# Mutations in a minibinder against a DUF4219 domain-containing protein

The starting design is a 72-residue minibinder with an N-terminal loop and two helices. Its first helix lies against a largely helical patch of the target, a DUF4219 domain-containing protein from Liliopsida. All structures and binding effects described here are computed predictions, not experimental measurements.

Target sequence: MSGGKGDGAEVSGVKEGATVIQRIVREVGGGTAFPLLTKTNYSDWALLMRVKLKARGLWDAVDKGGADPQEDMMALDALVSAVPPEMVATVADKRSAKEAWDAIATMRVGDDRVKKAAAQQLRSQFDRAMFVEGESVEDFALRLNGMVTTLATLGEKVEEHTVVEKILRCVPPRLKQITLAISTLLDVQSLTVANLMGRLKTAEDAFEEPPSLLQ

Starting design: SNKEGQVTPDNFDTEGDVILWYRDMQFLIGQERQEAIDAGEDSPEVRQKFEDTARQLDEKFQELMDWFFANQ

A model of the two together, with the target as the first chain:
Amino acid sequence: MSGGKGDGAEVSGVKEGATVIQRIVREVGGGTAFPLLTKTNYSDWALLMRVKLKARGLWDAVDKGGADPQEDMMALDALVSAVPPEMVATVADKRSAKEAWDAIATMRVGDDRVKKAAAQQLRSQFDRAMFVEGESVEDFALRLNGMVTTLATLGEKVEEHTVVEKILRCVPPRLKQITLAISTLLDVQSLTVANLMGRLKTAEDAFEEPPSLLQ
Amino acid sequence: SNKEGQVTPDNFDTEGDVILWYRDMQFLIGQERQEAIDAGEDSPEVRQKFEDTARQLDEKFQELMDWFFANQ
Repeated sequence: MSGGKGDGAEVSGVKEGATVIQRIVREVGGGTAFPLLTKTNYSDWALLMRVKLKARGLWDAVDKGGADPQEDMMALDALVSAVPPEMVATVADKRSAKEAWDAIATMRVGDDRVKKAAAQQLRSQFDRAMFVEGESVEDFALRLNGMVTTLATLGEKVEEHTVVEKILRCVPPRLKQITLAISTLLDVQSLTVANLMGRLKTAEDAFEEPPSLLQ
Repeated sequence: SNKEGQVTPDNFDTEGDVILWYRDMQFLIGQERQEAIDAGEDSPEVRQKFEDTARQLDEKFQELMDWFFANQ
């Protein structure tokens, strides 16, 4: 813990001797199973399958081929278990896990492009979303979370801190000071949307009829 | 635009905005302190951290207000 330096001599910006307000910091955690391939999740499915196959020592059988026959069969079994019923016969008929993997990729390339285009358009919507006059903090957060959930199904993950930062940028003028305070005091990277919503809602309620500024 | 400071006069249009920011900072520090107490985190080290933050806030507030009064 270090103390700040106080110096009010500067015209703007911070040069030297400026007081620094220390941030308050917090922490979080996560989950497990094989994903099921759909028409729109190939990129996510492939990424997660790679991680899970690596964890089981089976990724070389899929990636490079020529693996030990037992490893190859175990990898193929995992792939068959991770595809929808209409693909099982095609995947199971392949001579190797590598061939099955390549076939899955080929069958899904077009679907993946449609998914990526939709994700790009929805991400643009997310970036353009604004806090509408009369919209509560809660309603705006729900709109953004709906977009984030849909983006995740399209293979684009939006980190929670990105959503938090988006909300902080979009608040109406009456909440600008509280958002600056939040950005100053709290680690935005570790702040949840739920915690942010609670703080903004409390401030929003406090500002409806502003008190006399006696302090 | 360099390091060491989190908040500068450029973040505010007027000294009134600084006063509102200061009030909001005090509010947030109080919330964080109460949440720490509710979670059983009330050691001398935690208390000292909150006292240091409050002192740093008071110093920054004075620094900002001095700037605005000197610069209109």

Binder residues W21, M25, L28 and I29 cover a mostly nonpolar stretch of the target from Q177 to L185, while V7, N11 and F12 in the binder's loop gather around target L180. Binder D17 hydrogen-bonds to target Q177, and binder D24 to the backbone of target I178. Binder R23 and F27 rest on target F207 and T202, respectively, and binder E32 and E35 form salt bridges with target R199.

Every mutation is in the binder. Each variant is compared with the template, the best design up to that point.

## E63->K

E63->K leaves predicted binding about the same. Neither glutamate nor lysine makes a lasting target contact at this site in helix 2. The pose shifts with the charge reversal, but the starting design remains the template.

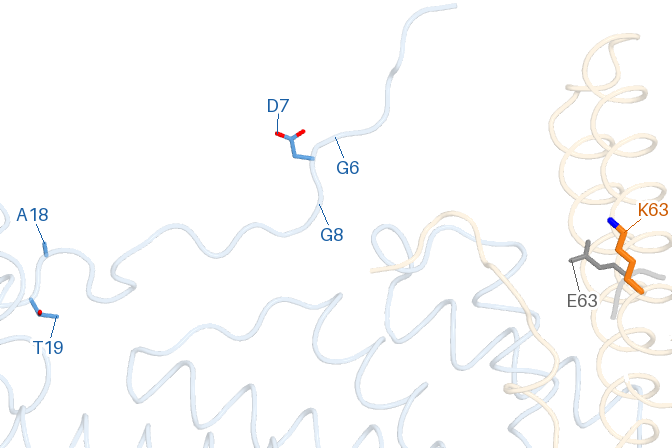
E63->K, with the old side chain in gray, the new one in orange, and target G6, D7, G8, A18 and T19 in blue. Dashes in these pictures mark polar contacts in a single prediction; only those that persist from model to model count as bonds in the text.

## Q6->D

The Q6->D variant is a comparable predicted binder and is not kept. This loop position has no consistent target partner as either an amide or an acid. The pose moves and binder D17 stops packing against target Q177, at no evident net cost.

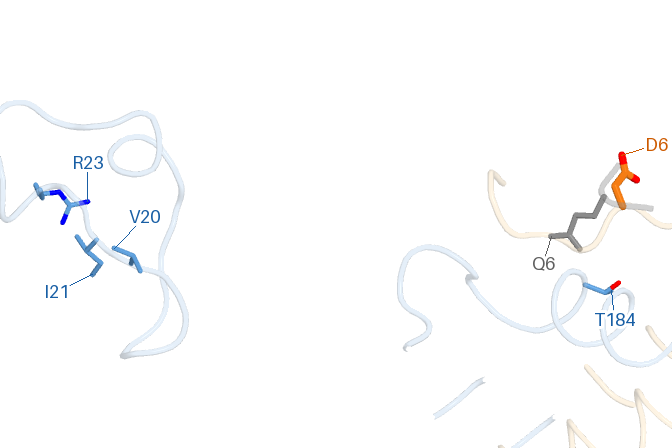
Q6->D with target V20, I21, R23 and T184.

## Q56->K

Q56->K is predicted to boost binding. It adds a positive charge to helix 2, yet neither residue steadily touches the target. The pose shifts and binder V7 loses contact with target T184, so the contacts do not explain the gain. This variant becomes the template.

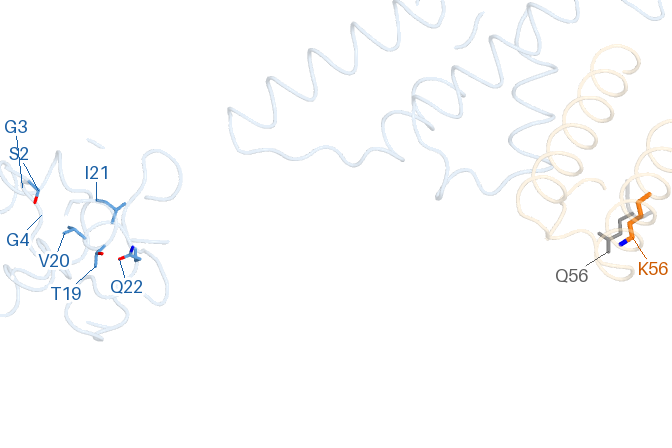
Q56->K with target S2 to G4 and T19 to Q22.

## D17->P

With D17->P, the design is expected to be a far weaker binder. The aspartate in helix 1 lies against target Q177 and hydrogen-bonds to it, whereas the variant cannot be placed reliably on the target. Proline lacks the carboxylate and constrains the backbone, and either could account for the loss. The template keeps D17.

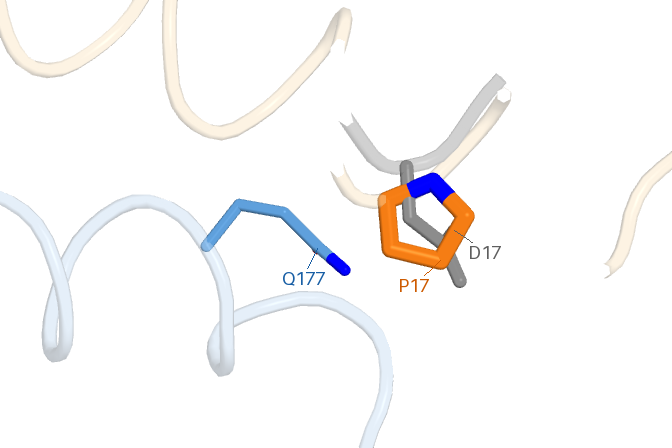
D17->P, overlaid on the template's pose, with target Q177.

## V7->W

V7->W is predicted to diminish binding sharply and is discarded. In the template, this loop valine rests on target L180. The variant's binding geometry is uncertain, but the much larger indole may not fit between the loop and the target.

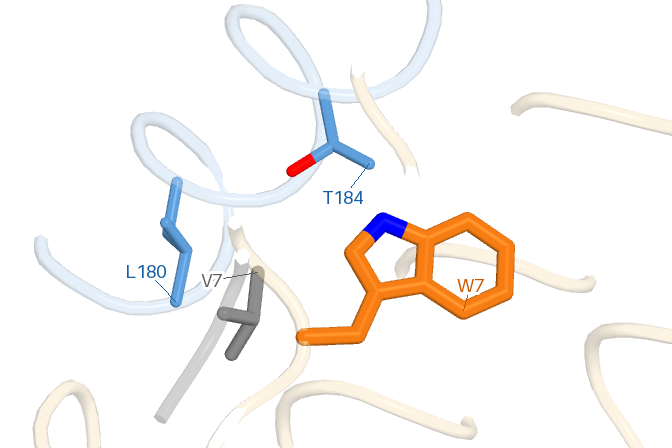
V7->W with target L180 and T184.

## F12->L

The F12->L variant is a much poorer predicted binder. The loop phenylalanine lies against target L180, and no dependable pose emerges with leucine. Since leucine is also nonpolar, the ring's size or flat shape probably matters. The template is unchanged.

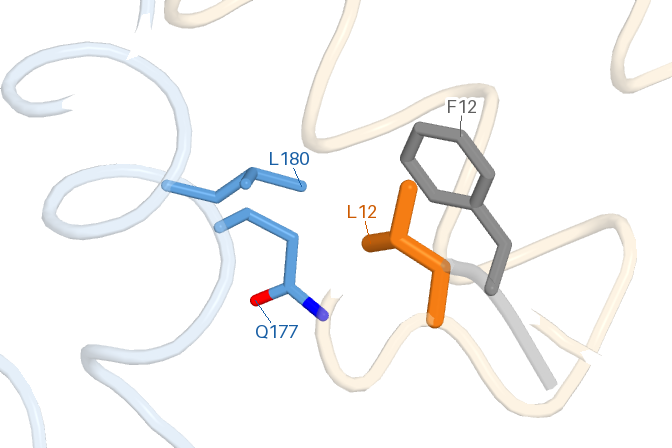
F12->L with target Q177 and L180.

## F12->I

F12->I is predicted to diminish binding greatly. The ring that meets target L180 gives way to a beta-branched chain, and the binder's placement is again unresolved. Both aliphatic replacements suggest that the ring helps seat the loop, and F12 stays.

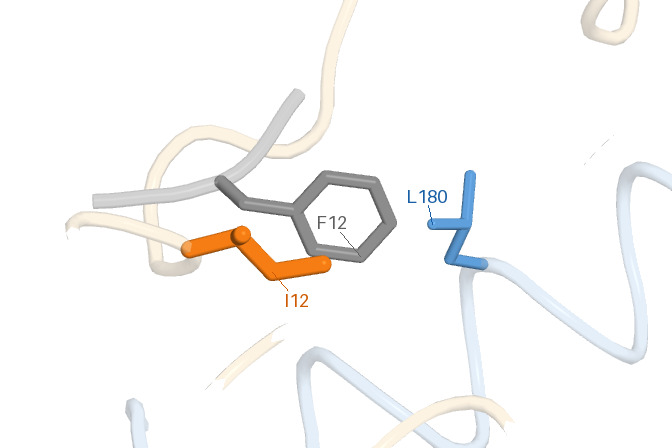
F12->I with target L180.

## W21->F

The W21->F variant is expected to bind about as well as the template and is not adopted. In helix 1, phenylalanine keeps the tryptophan's contacts with target L180 and A181 but no longer reaches Q177. Binder V7 regains target T184, while binder Q31 loses a hydrogen bond it makes to target R199 in the template. The smaller ring appears sufficient for this nonpolar surface.

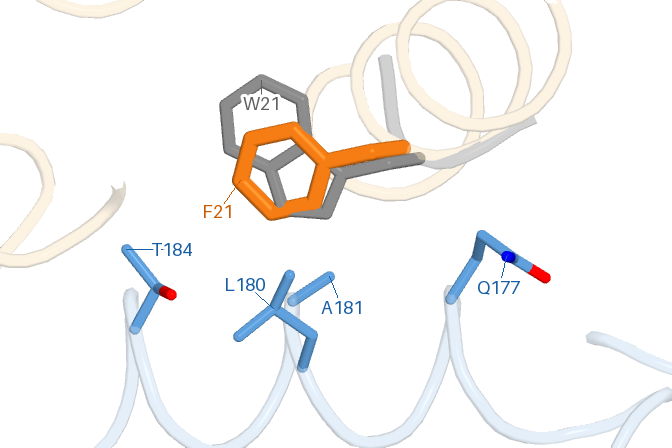
W21->F with target Q177, L180, A181 and T184.

## E35->D

E35->D has little effect on predicted binding, so the template stands. Aspartate keeps the charge at this helix 1 site but is one methylene shorter, and the salt bridge with target R199 dwindles to a glancing contact. Binder Q31 also loses its hydrogen bond to that arginine, while binder V7 picks up target T184.

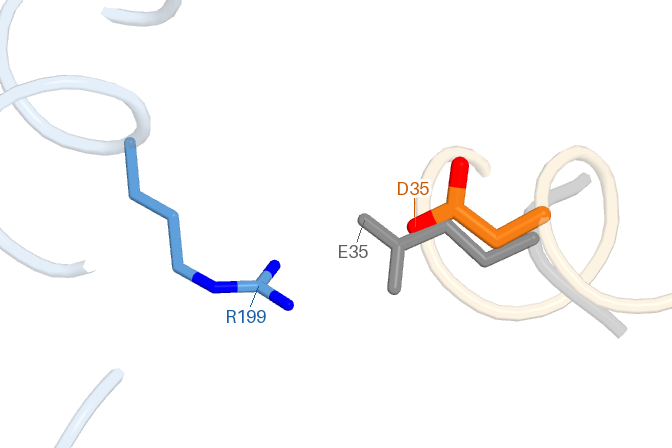
E35->D with target R199.

## E35->H

E35->H gives a similar predicted binder to the template and is set aside. Histidine only grazes target R199, where glutamate forms a salt bridge. Binder Q31 again loses its bond to target R199, and binder V7 gains target T184. Taken with the aspartate variant, this suggests that the bridge contributes little net energy, as is common for ion pairs exposed to water.

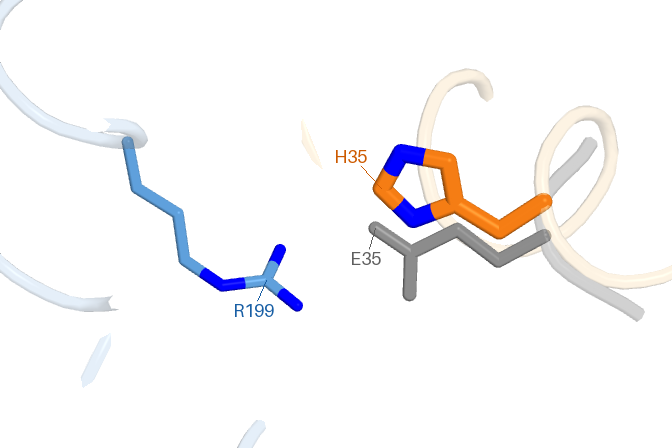
E35->H with target R199.

## R23->V

The R23->V variant is expected to be a much weaker binder. Arginine extends from helix 1 to lie against target F207, and with valine there is no trustworthy pose. A short, beta-branched side chain may both fall short of the ring and destabilize the helix. R23 is retained.

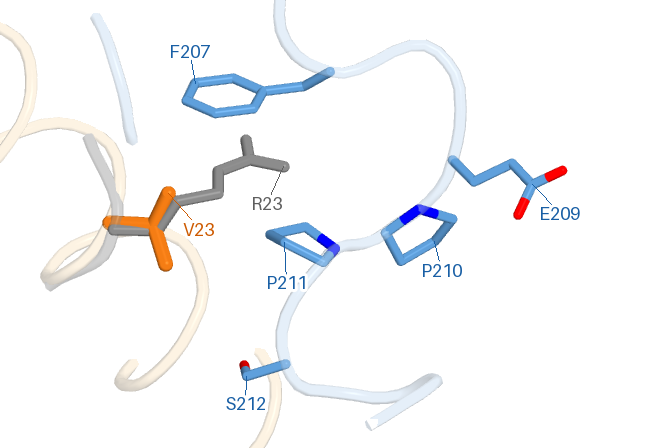
R23->V, overlaid on the template's pose, with target F207 and E209 to S212.

## E4->I

E4->I yields a better predicted binder and is carried forward with Q56->K. Both the template's glutamate and the new isoleucine touch target T184 from the loop, and binder N11 loses contact with target L180. The gain may come from a better chemical match, since isoleucine can cover the threonine's methyl group without drawing a charge out of water.

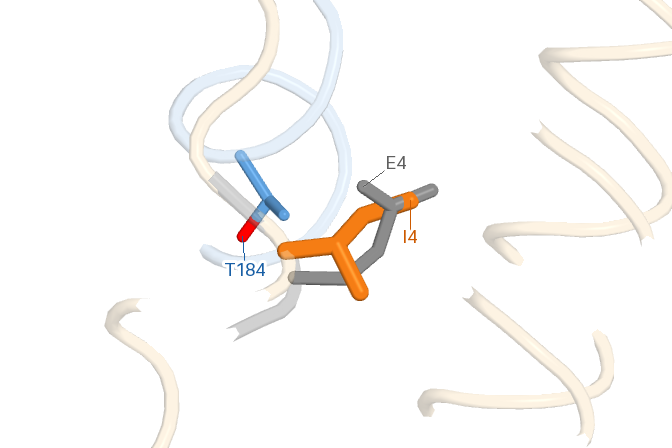
E4->I with target T184.

## D24->I

D24->I is predicted to boost binding. The aspartate in helix 1 touches target I178 and hydrogen-bonds to its backbone. Isoleucine gives up that bond but nestles among target Q177, I178, A181 and F207.

Elsewhere, binder L20 gains target F207 and binder Q31 forms a hydrogen bond to target T202. Binder D17 loses its hydrogen bond to target Q177, and binder L28 leaves target I178. Broader nonpolar packing, with no carboxylate to bury, plausibly outweighs these losses. The mutation joins the template.

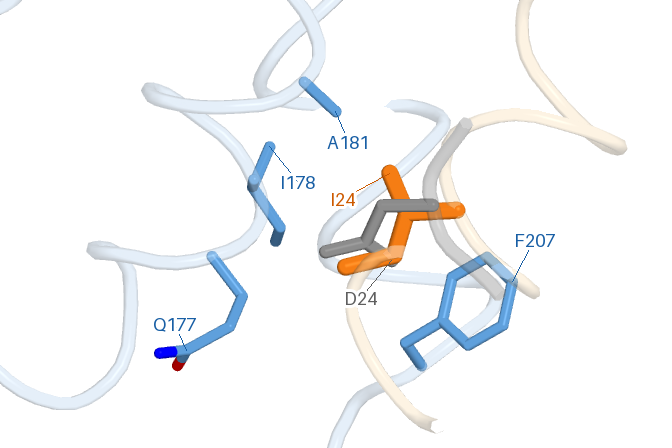
D24->I with target Q177, I178, A181 and F207.

## W21->F on the updated template

In this background, W21->F leaves predicted binding essentially unchanged. Phenylalanine preserves the contacts with target L180, A181 and T184 and drops the one with Q177, which seems dispensable for this residue in both backgrounds. The template keeps W21.

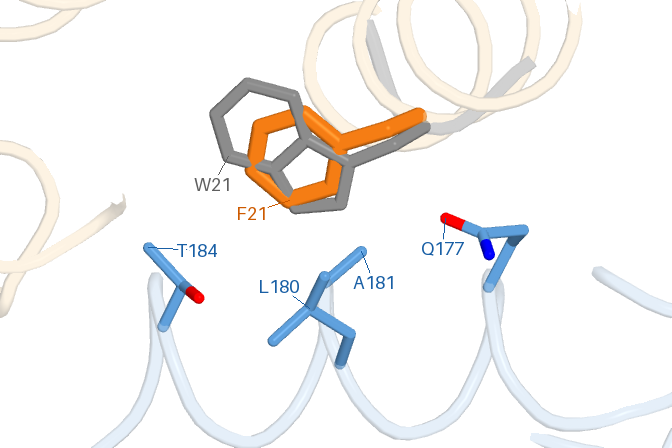
W21->F with target Q177, L180, A181 and T184.

## K3->G

The K3->G variant is expected to bind about equally well and is not carried forward. Removing the lysine side chain ends its packing against target T184, but the hydrogen bond between their backbones survives. This loop position probably contributes mainly through its main chain.

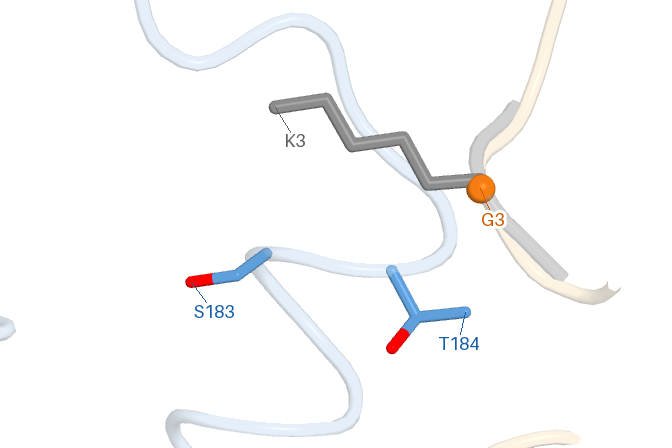
K3->G with target S183 and T184.

## G16->E

G16->E is predicted neither to boost nor to diminish binding appreciably. This helix 1 position has no persistent target contact before or after, consistent with its tolerating a larger, charged residue. The template stays as it is.

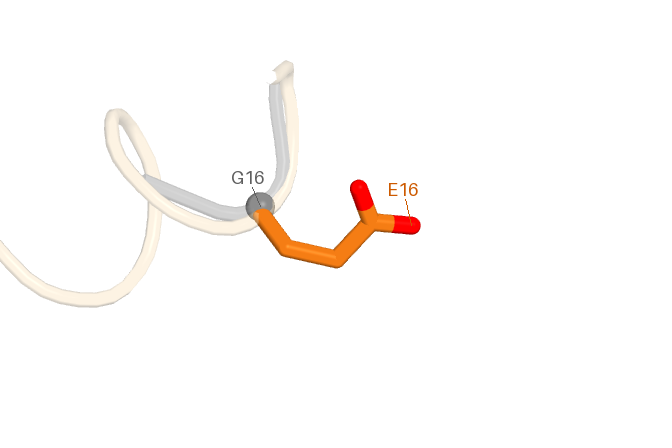
G16->E, with no target residue close enough to be drawn.

## The resulting design

The best design overall carries Q56->K + E4->I + D24->I. It is a far better predicted binder than the starting design, and its interface is modelled with confidence.

Final sequence: SNKIGQVTPDNFDTEGDVILWYRIMQFLIGQERQEAIDAGEDSPEVRQKFEDTARKLDEKFQELMDWFFANQ

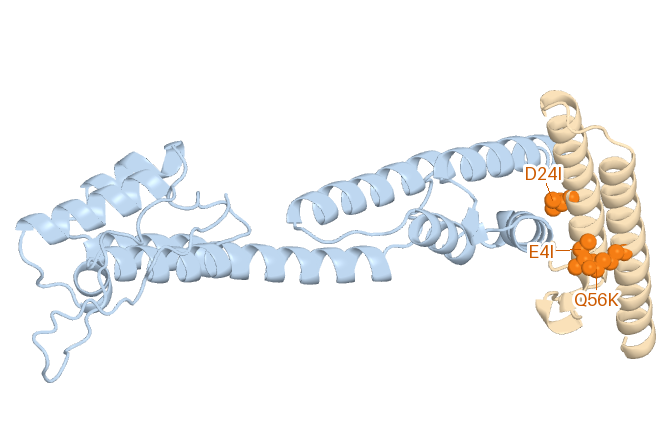
The final complex, with the target in pale blue, the binder in pale orange, and the side chains from Q56->K + E4->I + D24->I as orange spheres.

## What the target wants from a binder

The predictions favor a nonpolar helix face over target Q177 to L185 and T202 to F207. Binder L20, I24, M25, F27, L28 and I29 supply it, along with either tryptophan or phenylalanine at position 21. At position 24, isoleucine is preferred to a hydrogen-bonding aspartate. In the binder's loop, the favored arrangement puts the backbone of residue 3, isoleucine at 4 and a compact valine at 7 against target T184, with phenylalanine at 12 on target L180.

Binder Q31, E32 and E35 provide polar contacts with target T202 and R199. Of these only E35 is varied, and its salt bridge appears optional. Lysine is favored over glutamine at binder position 56 for reasons the contacts do not reveal, while positions 6, 16 and 63 tolerate the changes tried.

The predictions argue most strongly against proline at binder position 17, bulky tryptophan at 7, leucine or isoleucine in place of the ring at 12, and valine in place of the long arginine at 23.